Mutating a minibinder against a SprT-like domain-containing protein

The target is a SprT-like domain-containing protein from Beutenbergiaceae.

Target sequence: MELFAARHLALGLMRQHGLGRWKLTFDRAKVRAGQCRFDRHEISLSRPLTLLHDEAEVTETVLHEIAHALVGPSHHHDDVWKAKARALGARGETTLRTDKRPPAAWVGTCPAGHEVHRHQRPSRPRSCARCSRTFDLDALVTWRWNGQVVPMTSAYQAELAEVRQLYGVARGA

Starting binder, the first baseline: DLDEAFDFYLEIFEFFRQAIKKTKDPKVKEELKRMRKRKKERMKEYFDREFEEKKKRGEFDPDLSSAVSEFLNSKQ

Predicted structure:
Amino acid sequence: MELFAARHLALGLMRQHGLGRWKLTFDRAKVRAGQCRFDRHEISLSRPLTLLHDEAEVTETVLHEIAHALVGPSHHHDDVWKAKARALGARGETTLRTDKRPPAAWVGTCPAGHEVHRHQRPSRPRSCARCSRTFDLDALVTWRWNGQVVPMTSAYQAELAEVRQLYGVARGA
Amino acid sequence: DLDEAFDFYLEIFEFFRQAIKKTKDPKVKEELKRMRKRKKERMKEYFDREFEEKKKRGEFDPDLSSAVSEFLNSKQ
Repeated sequence: MELFAARHLALGLMRQHGLGRWKLTFDRAKVRAGQCRFDRHEISLSRPLTLLHDEAEVTETVLHEIAHALVGPSHHHDDVWKAKARALGARGETTLRTDKRPPAAWVGTCPAGHEVHRHQRPSRPRSCARCSRTFDLDALVTWRWNGQVVPMTSAYQAELAEVRQLYGVARGA
Repeated sequence: DLDEAFDFYLEIFEFFRQAIKKTKDPKVKEELKRMRKRKKERMKEYFDREFEEKKKRGEFDPDLSSAVSEFLNSKQ
């Protein structure tokens, strides 16, 4: 669904259900379709999932988050929330019934065996955040597409070469 | 993905900060500072180009643009 159309749909539903003063934003989430931010009076939708979902799927996500906003932050997916979600016309389920998600064809592995999943070919090097809070070449993530080692982009290769040079200079100290 | 690119730059500049702090050799410290300055220039060039392309497609994210500008204008 186009983001402009999704914004229009979501704001309309929010006004219909008493959230006309709340904001709608888009975020980077690739697994969670929506989020209710009670302290900001804000509903946030996943940009990548919204682009992949149809109007019915976006409606379900928006109604799910509206239910959270109406019942309050102490009701995760309990019976109070489920009752409200069903009253709004949503299914009242914890997750979307559909499995429409971007496939995670890219799997990155660090030397310690931790995995990172991406839907698109990574354009820049990454180190494992579980192994180090800062970029650490000893925790460099290496990538496979559908289980196969494939060439990374020229931009990726150039950035990795710079990181190796940087690390060599820092270690020479 | 511009968000992922920004996260990469944040991680790299944190590495620069730690490495410069820990380095005792003045020649190595100065080389690291030159590399950091050049990297900031390349980061600015990259995001200036990408944000201009996003504006042409109606996909400009002003919150990300502000975050990038604030970072580039910082003294890190």

All structures and binding effects described here are computed predictions, and none has been measured.

1. Binder mutations Phe8Leu and Glu11Gln are expected to hurt greatly. In the binder's first helix, Phe8 lies against target Arg124, Pro125, Glu159 and Val163, while Glu11 only grazes the target. The variant has no reliable bound pose. Leucine may be too small to replace the aromatic ring, although the two mutations are not tested separately.

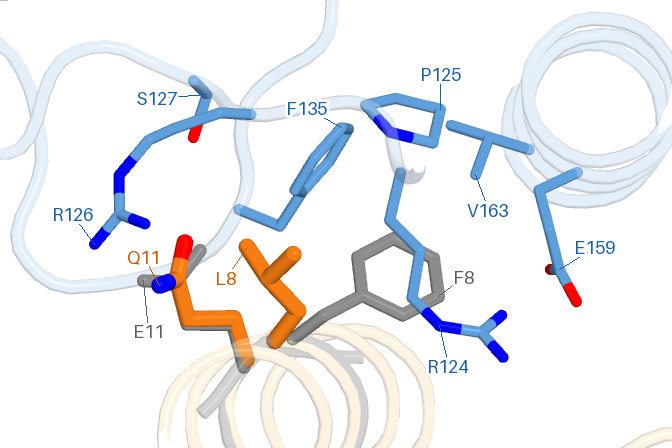
Phe8Leu and Glu11Gln near target Arg124, Pro125, Phe135 and Val163, with old side chains gray, new ones orange and target residues blue. These views use one predicted model apiece and draw its polar contacts as dashes; the text follows the consensus of the predictions, so the two can differ.

2. For Asp1Glu, Thr23Phe and Arg42His, the predicted effect is strongly negative. Binder Arg42, in the second helix, forms a salt bridge with target Glu162, which a shorter, mostly neutral histidine is unlikely to keep. Phenylalanine also adds bulk where binder Thr23 meets target Ala173. Either could explain why no convincing complex emerges.

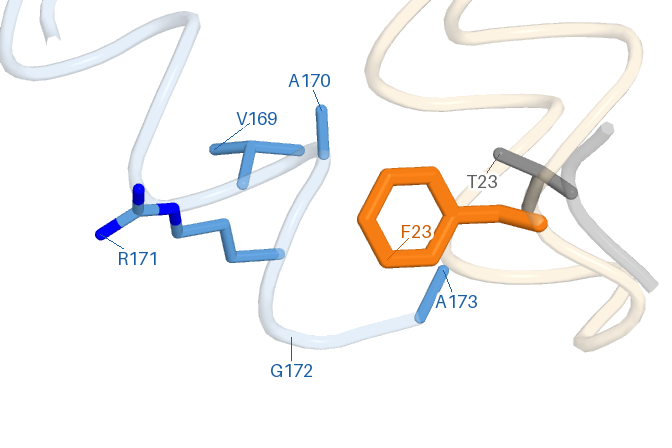
Thr23Phe overlaid on the baseline pose beside target Val169, Ala170 and Ala173.

3. Phe8Ala with Val28Leu is expected to hurt badly. Alanine removes the ring that spans four target residues, and leucine enlarges the binder side chain facing target Val169 and Ala173. The binder's placement becomes uncertain, plausibly because so much nonpolar surface disappears at position 8.

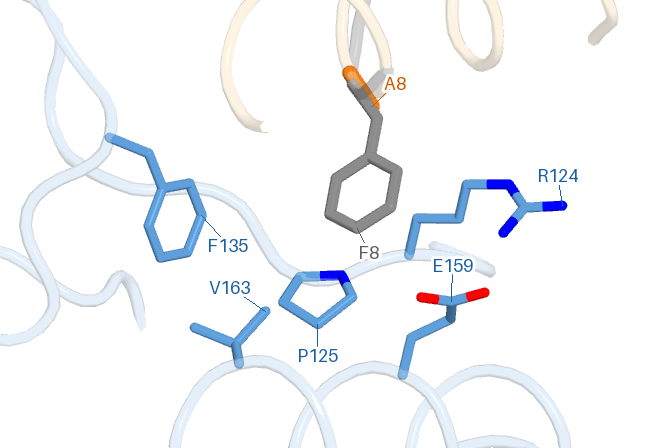
Phe8Ala among target Arg124, Pro125, Glu159 and Val163.

4. Leu32Phe and Arg42Lys have a large negative predicted effect. Binder Leu32 rests against target Val169, where a rigid ring may not fit. Lysine preserves the positive charge facing target Glu162, but has less reach and fewer hydrogen-bond donors than arginine. Without a dependable pose, neither explanation can be singled out.

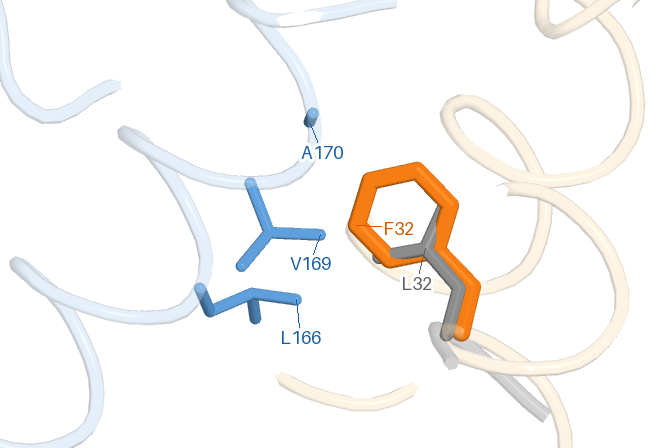
Leu32Phe opposite target Leu166, Val169 and Ala170.

5. Ala5Glu together with Leu32Val is expected to hurt substantially. Binder Ala5 brushes target Arg124, so glutamate might seem a suitable partner, yet no well-defined complex results. Valine is shorter than leucine and less favorable in a helix, which could weaken the contact with target Val169.

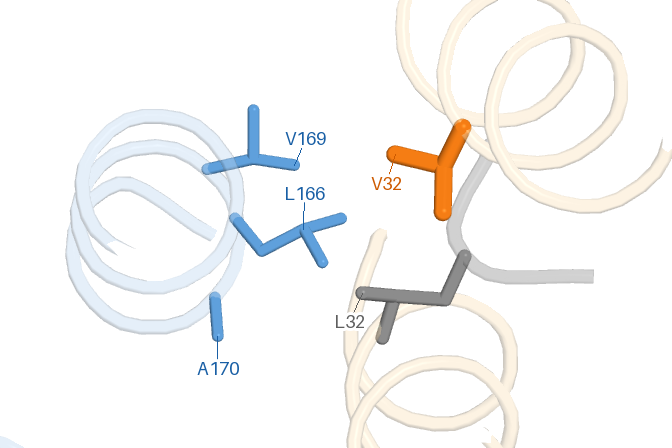
Leu32Val facing target Leu166, Val169 and Ala170.

6. The predicted effect of Gln18Asn and Lys39Tyr is negative. Binder Lys39 forms salt bridges with both target Glu159 and Glu162, whereas Gln18 hardly reaches target Thr134. Removing a positive charge beside two acidic residues is a likely reason that the variant finds no clear pose.

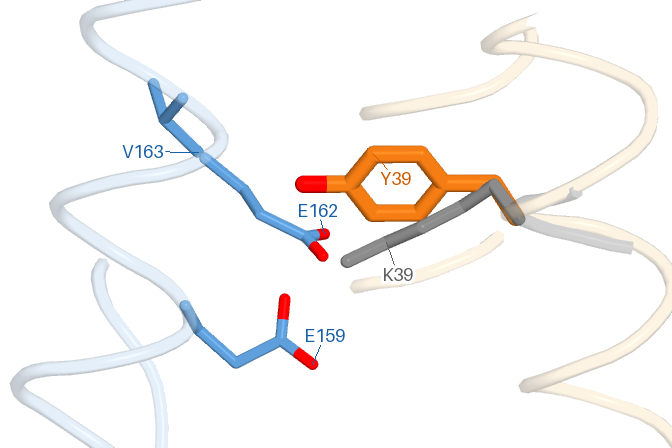
Lys39Tyr beside target Glu159, Glu162 and Val163.

7. Asp3Gln, Glu14Ser and Arg42His are expected to hurt. They remove the binder's charged partners for target Arg28 and Glu162, and shorten the side chain touching target Thr134. The modelled complex is unreliable, perhaps because two salt bridges are put at risk together.

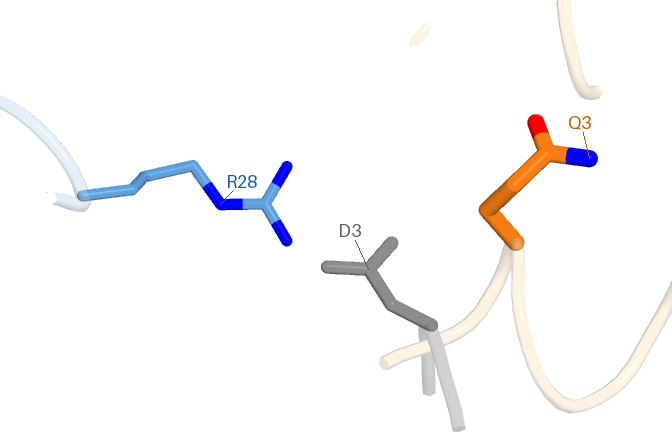
Asp3Gln next to target Arg28.

8. Combining Glu4Ala, Tyr9Trp and Glu31Ile gives a strongly negative predicted effect. Alanine cannot replace the salt bridges from binder Glu4 to target Arg118 and Arg126. The other mutations reshape side chains lying against target Arg124 and Val169. No trustworthy pose remains, and any of the three could contribute.

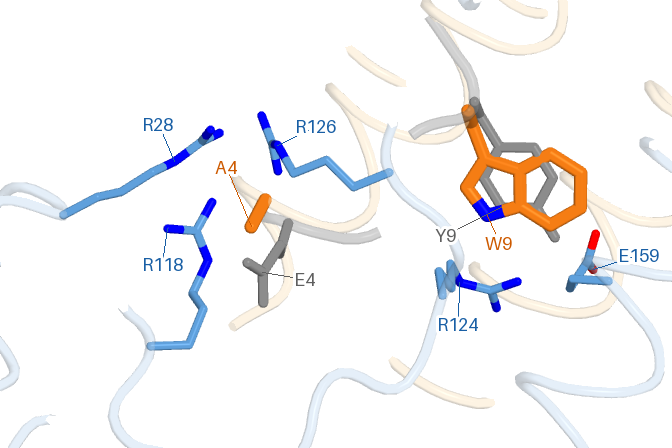
Glu4Ala and Tyr9Trp near target Arg118, Arg124, Arg126 and Glu159.

9. Gln18Asn with Lys39Arg is expected to hurt severely. Arginine keeps the charge facing target Glu159 and Glu162, yet the binder has no settled placement and fares worse than variant 6, which differs only in having tyrosine here. Charge alone therefore seems insufficient, and lysine's slim, flexible shape may matter too.

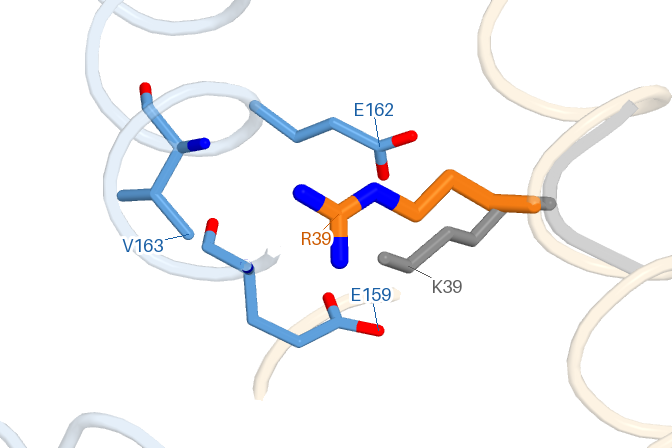
Lys39Arg overlaid on the baseline pose near target Glu159 and Glu162.

10. Glu11Gln, Phe15Tyr and Lys54Glu are expected to help, and all three enter the baseline. Binder Gln11 now sits against target Phe135, which may accept a neutral amide more readily than a charge. Binder Tyr15 keeps the ring contacts with target Leu166, Tyr167 and Ala170, while position 54 makes no persistent contact before or after. The pose shifts, and binder Thr23 loosens from target Ala173. Glu11Gln also appeared in variant 1, which points toward Phe8Leu as the problem there.

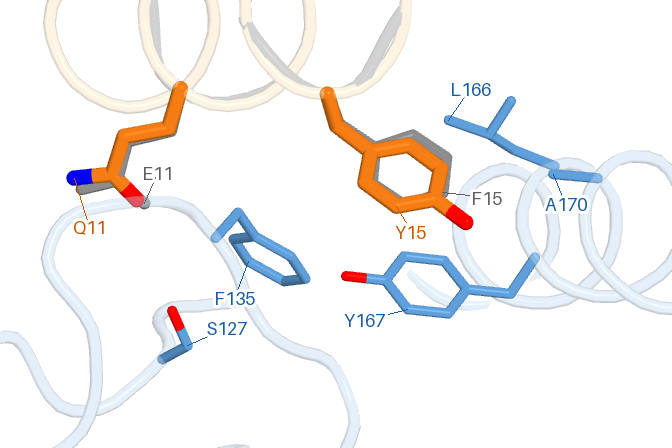
Phe15Tyr and Glu11Gln with target Phe135, Leu166, Tyr167 and Ala170.

11. For Gln11Trp and Val28Ile, the predicted effect is sharply negative. Tryptophan may be too bulky for the space that binder Gln11 occupies beside target Phe135, and isoleucine adds a carbon against target Val169 and Ala173. Crowding is only an inference, because the variant cannot be placed reliably.

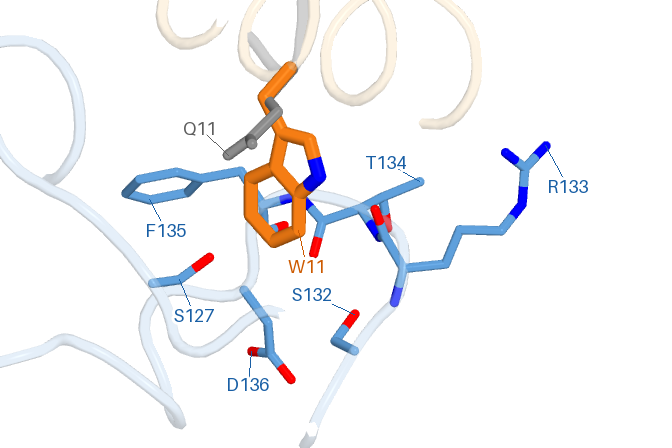
Gln11Trp near target Ser127, Thr134 and Phe135.

12. Ala5Val and Glu14Gln have a positive predicted effect and are carried forward. As the pose shifts, binder Val5 settles against target Arg124, which alanine only skimmed, while position 14 retains just a glancing contact with target Thr134. Arginine's long side chain offers nonpolar surface, so added packing may explain the gain, though valine is not tested alone.

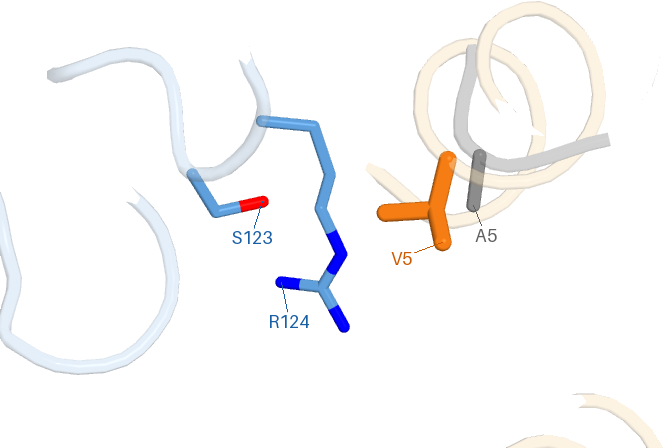
Ala5Val beside target Ser123 and Arg124.

13. Tyr15His, Glu31Asp and Leu32Tyr are expected to hurt greatly. All three binder positions meet the target helix bearing Leu166, Tyr167, Val169 and Ala170. Histidine offers a smaller, more polar ring, aspartate has less reach, and tyrosine adds bulk. Together they may spoil the fit to this largely nonpolar surface, and no credible pose is found.

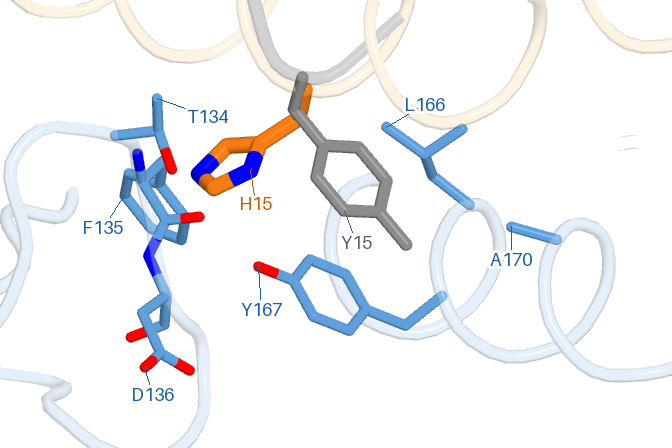
Tyr15His among target Phe135, Leu166, Tyr167 and Ala170.

14. The predicted effect of Glu4Gln with Phe16Tyr is strongly negative. Binder Tyr16 stays against target Leu166 and adds a hydrogen bond to Glu162, and binder Tyr15 gains contact with target Phe135. However, position 4 loses its salt bridge and packing with target Arg118. That loss, or the cost of burying a hydroxyl, may outweigh the new contacts.

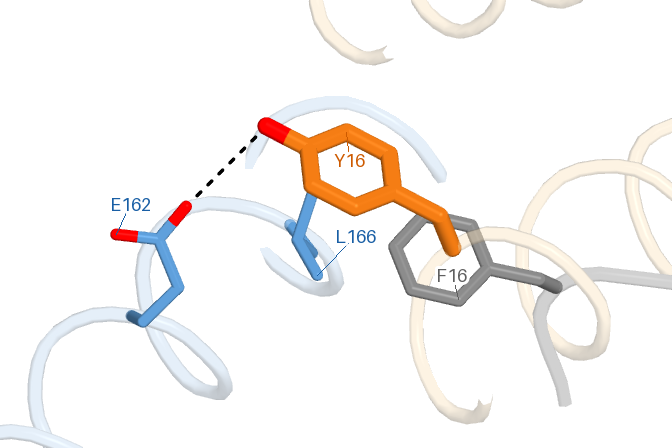
Phe16Tyr next to target Glu162 and Leu166.

15. Ala19Phe and Val28Ile are expected to hurt considerably. Binder Phe19 now lies against target Ala170, but binder Tyr15 loses its contact with that residue. Binder Ile28 keeps target Ala173 and gives up Val169. The larger side chains seem to displace existing packing, and an added contact between binder Lys39 and target Glu162 does not compensate.

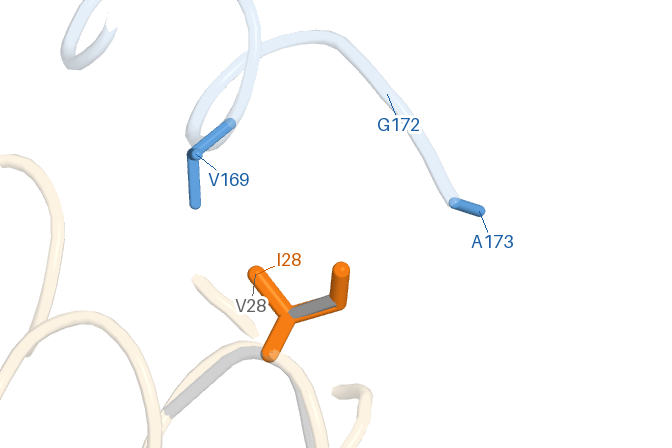
Val28Ile near target Val169, Gly172 and Ala173.

16. Phe16Met and Glu70Ala are expected to help, and both join the baseline. Binder Met16 touches target Leu166 just as phenylalanine did, and position 70, in the third helix, has no lasting target contact in either form. The contacts do not explain the gain, although flexible methionine might fit the same surface more comfortably.

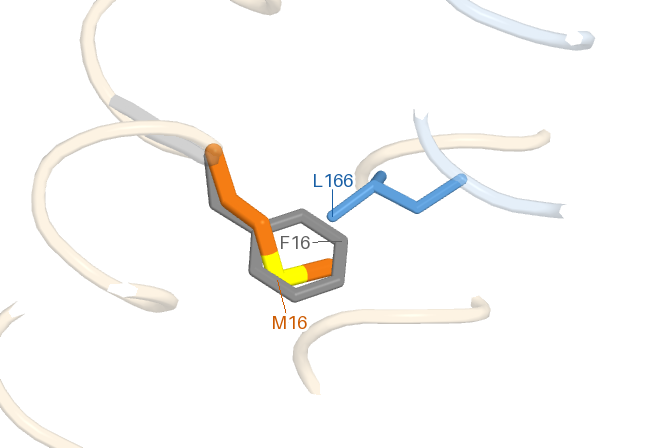
Phe16Met against target Leu166.

17. Phe8Leu with Glu59Arg has a large negative predicted effect. Binder Glu59 lies in a loop at the fringe of target Phe26 and Arg47, where another arginine could be repelled. The simpler inference is that the Phe8 ring is needed, since its removal once more accompanies an uncertain pose.

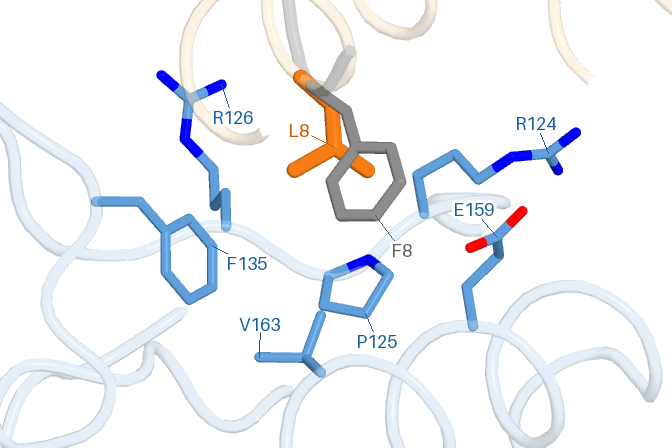
Phe8Leu overlaid on the baseline pose among target Arg124, Pro125, Glu159 and Val163.

18. Leu2Ile, Thr23Ser and Leu32Ala are expected to hurt badly. Binder Leu2 and Thr23 have little or no target contact in the baseline, whereas Leu32 meets target Val169 and Ala170. Alanine probably leaves a gap there, which could account for the lack of a convincing complex.

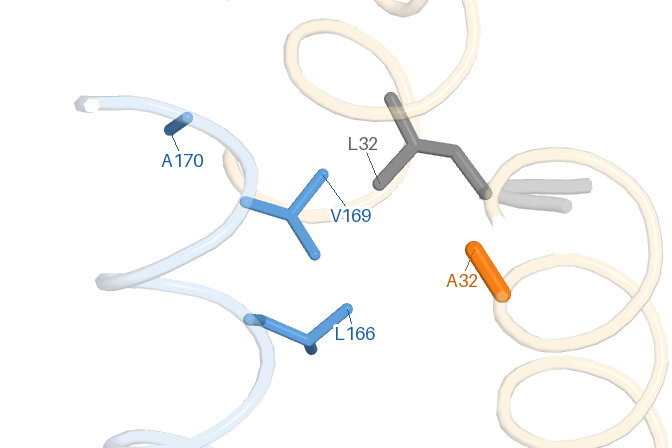
Leu32Ala opposite target Leu166, Val169 and Ala170.

The best design is variant 16, which is predicted to be far better than the starting binder. It carries Ala5Val, Glu11Gln, Glu14Gln, Phe15Tyr, Phe16Met, Lys54Glu and Glu70Ala.

Final sequence: DLDEVFDFYLQIFQYMRQAIKKTKDPKVKEELKRMRKRKKERMKEYFDREFEEEKKRGEFDPDLSSAVSAFLNSKQ

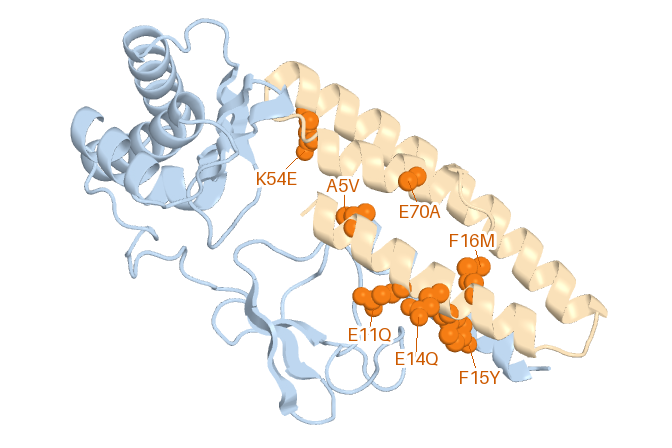
The final complex, with the target pale blue, the binder pale orange and side chains that differ from the start as orange spheres.

The predictions favor a binder whose first two helices present closely fitted nonpolar side chains. Binder position 8 favors phenylalanine against target Arg124, Pro125, Glu159 and Val163, flanked by Val5 on target Arg124 and Ile12 on target Phe135 and Val163. Binder Tyr15, Met16, Val28, Glu31, Leu32 and Met35 cover the target stretch from Gln165 to Ala173. Here the preferred pattern is an aromatic ring at 15, a flexible nonpolar chain at 16, a compact valine at 28 and leucine at 32.

Around this surface, the predictions favor complementary charges: binder Glu4 for target Arg118, Lys39 for target Glu159 and Glu162, and Arg42 for target Glu162. The final model also has a hydrogen bond from binder Tyr9 to target Glu159 and a salt bridge from binder Asp61 to target Arg28. Neutral glutamine is accepted at binder positions 11 and 14.

The predictions disfavor shrinking binder Phe8, enlarging Val28, resizing Leu32 in either direction, neutralizing Glu4, or replacing Lys39 or Arg42, even with a residue of the same charge. Every variant combines mutations, so these preferences are inferred, and they are best supported where the same pattern recurs, as at positions 8 and 32.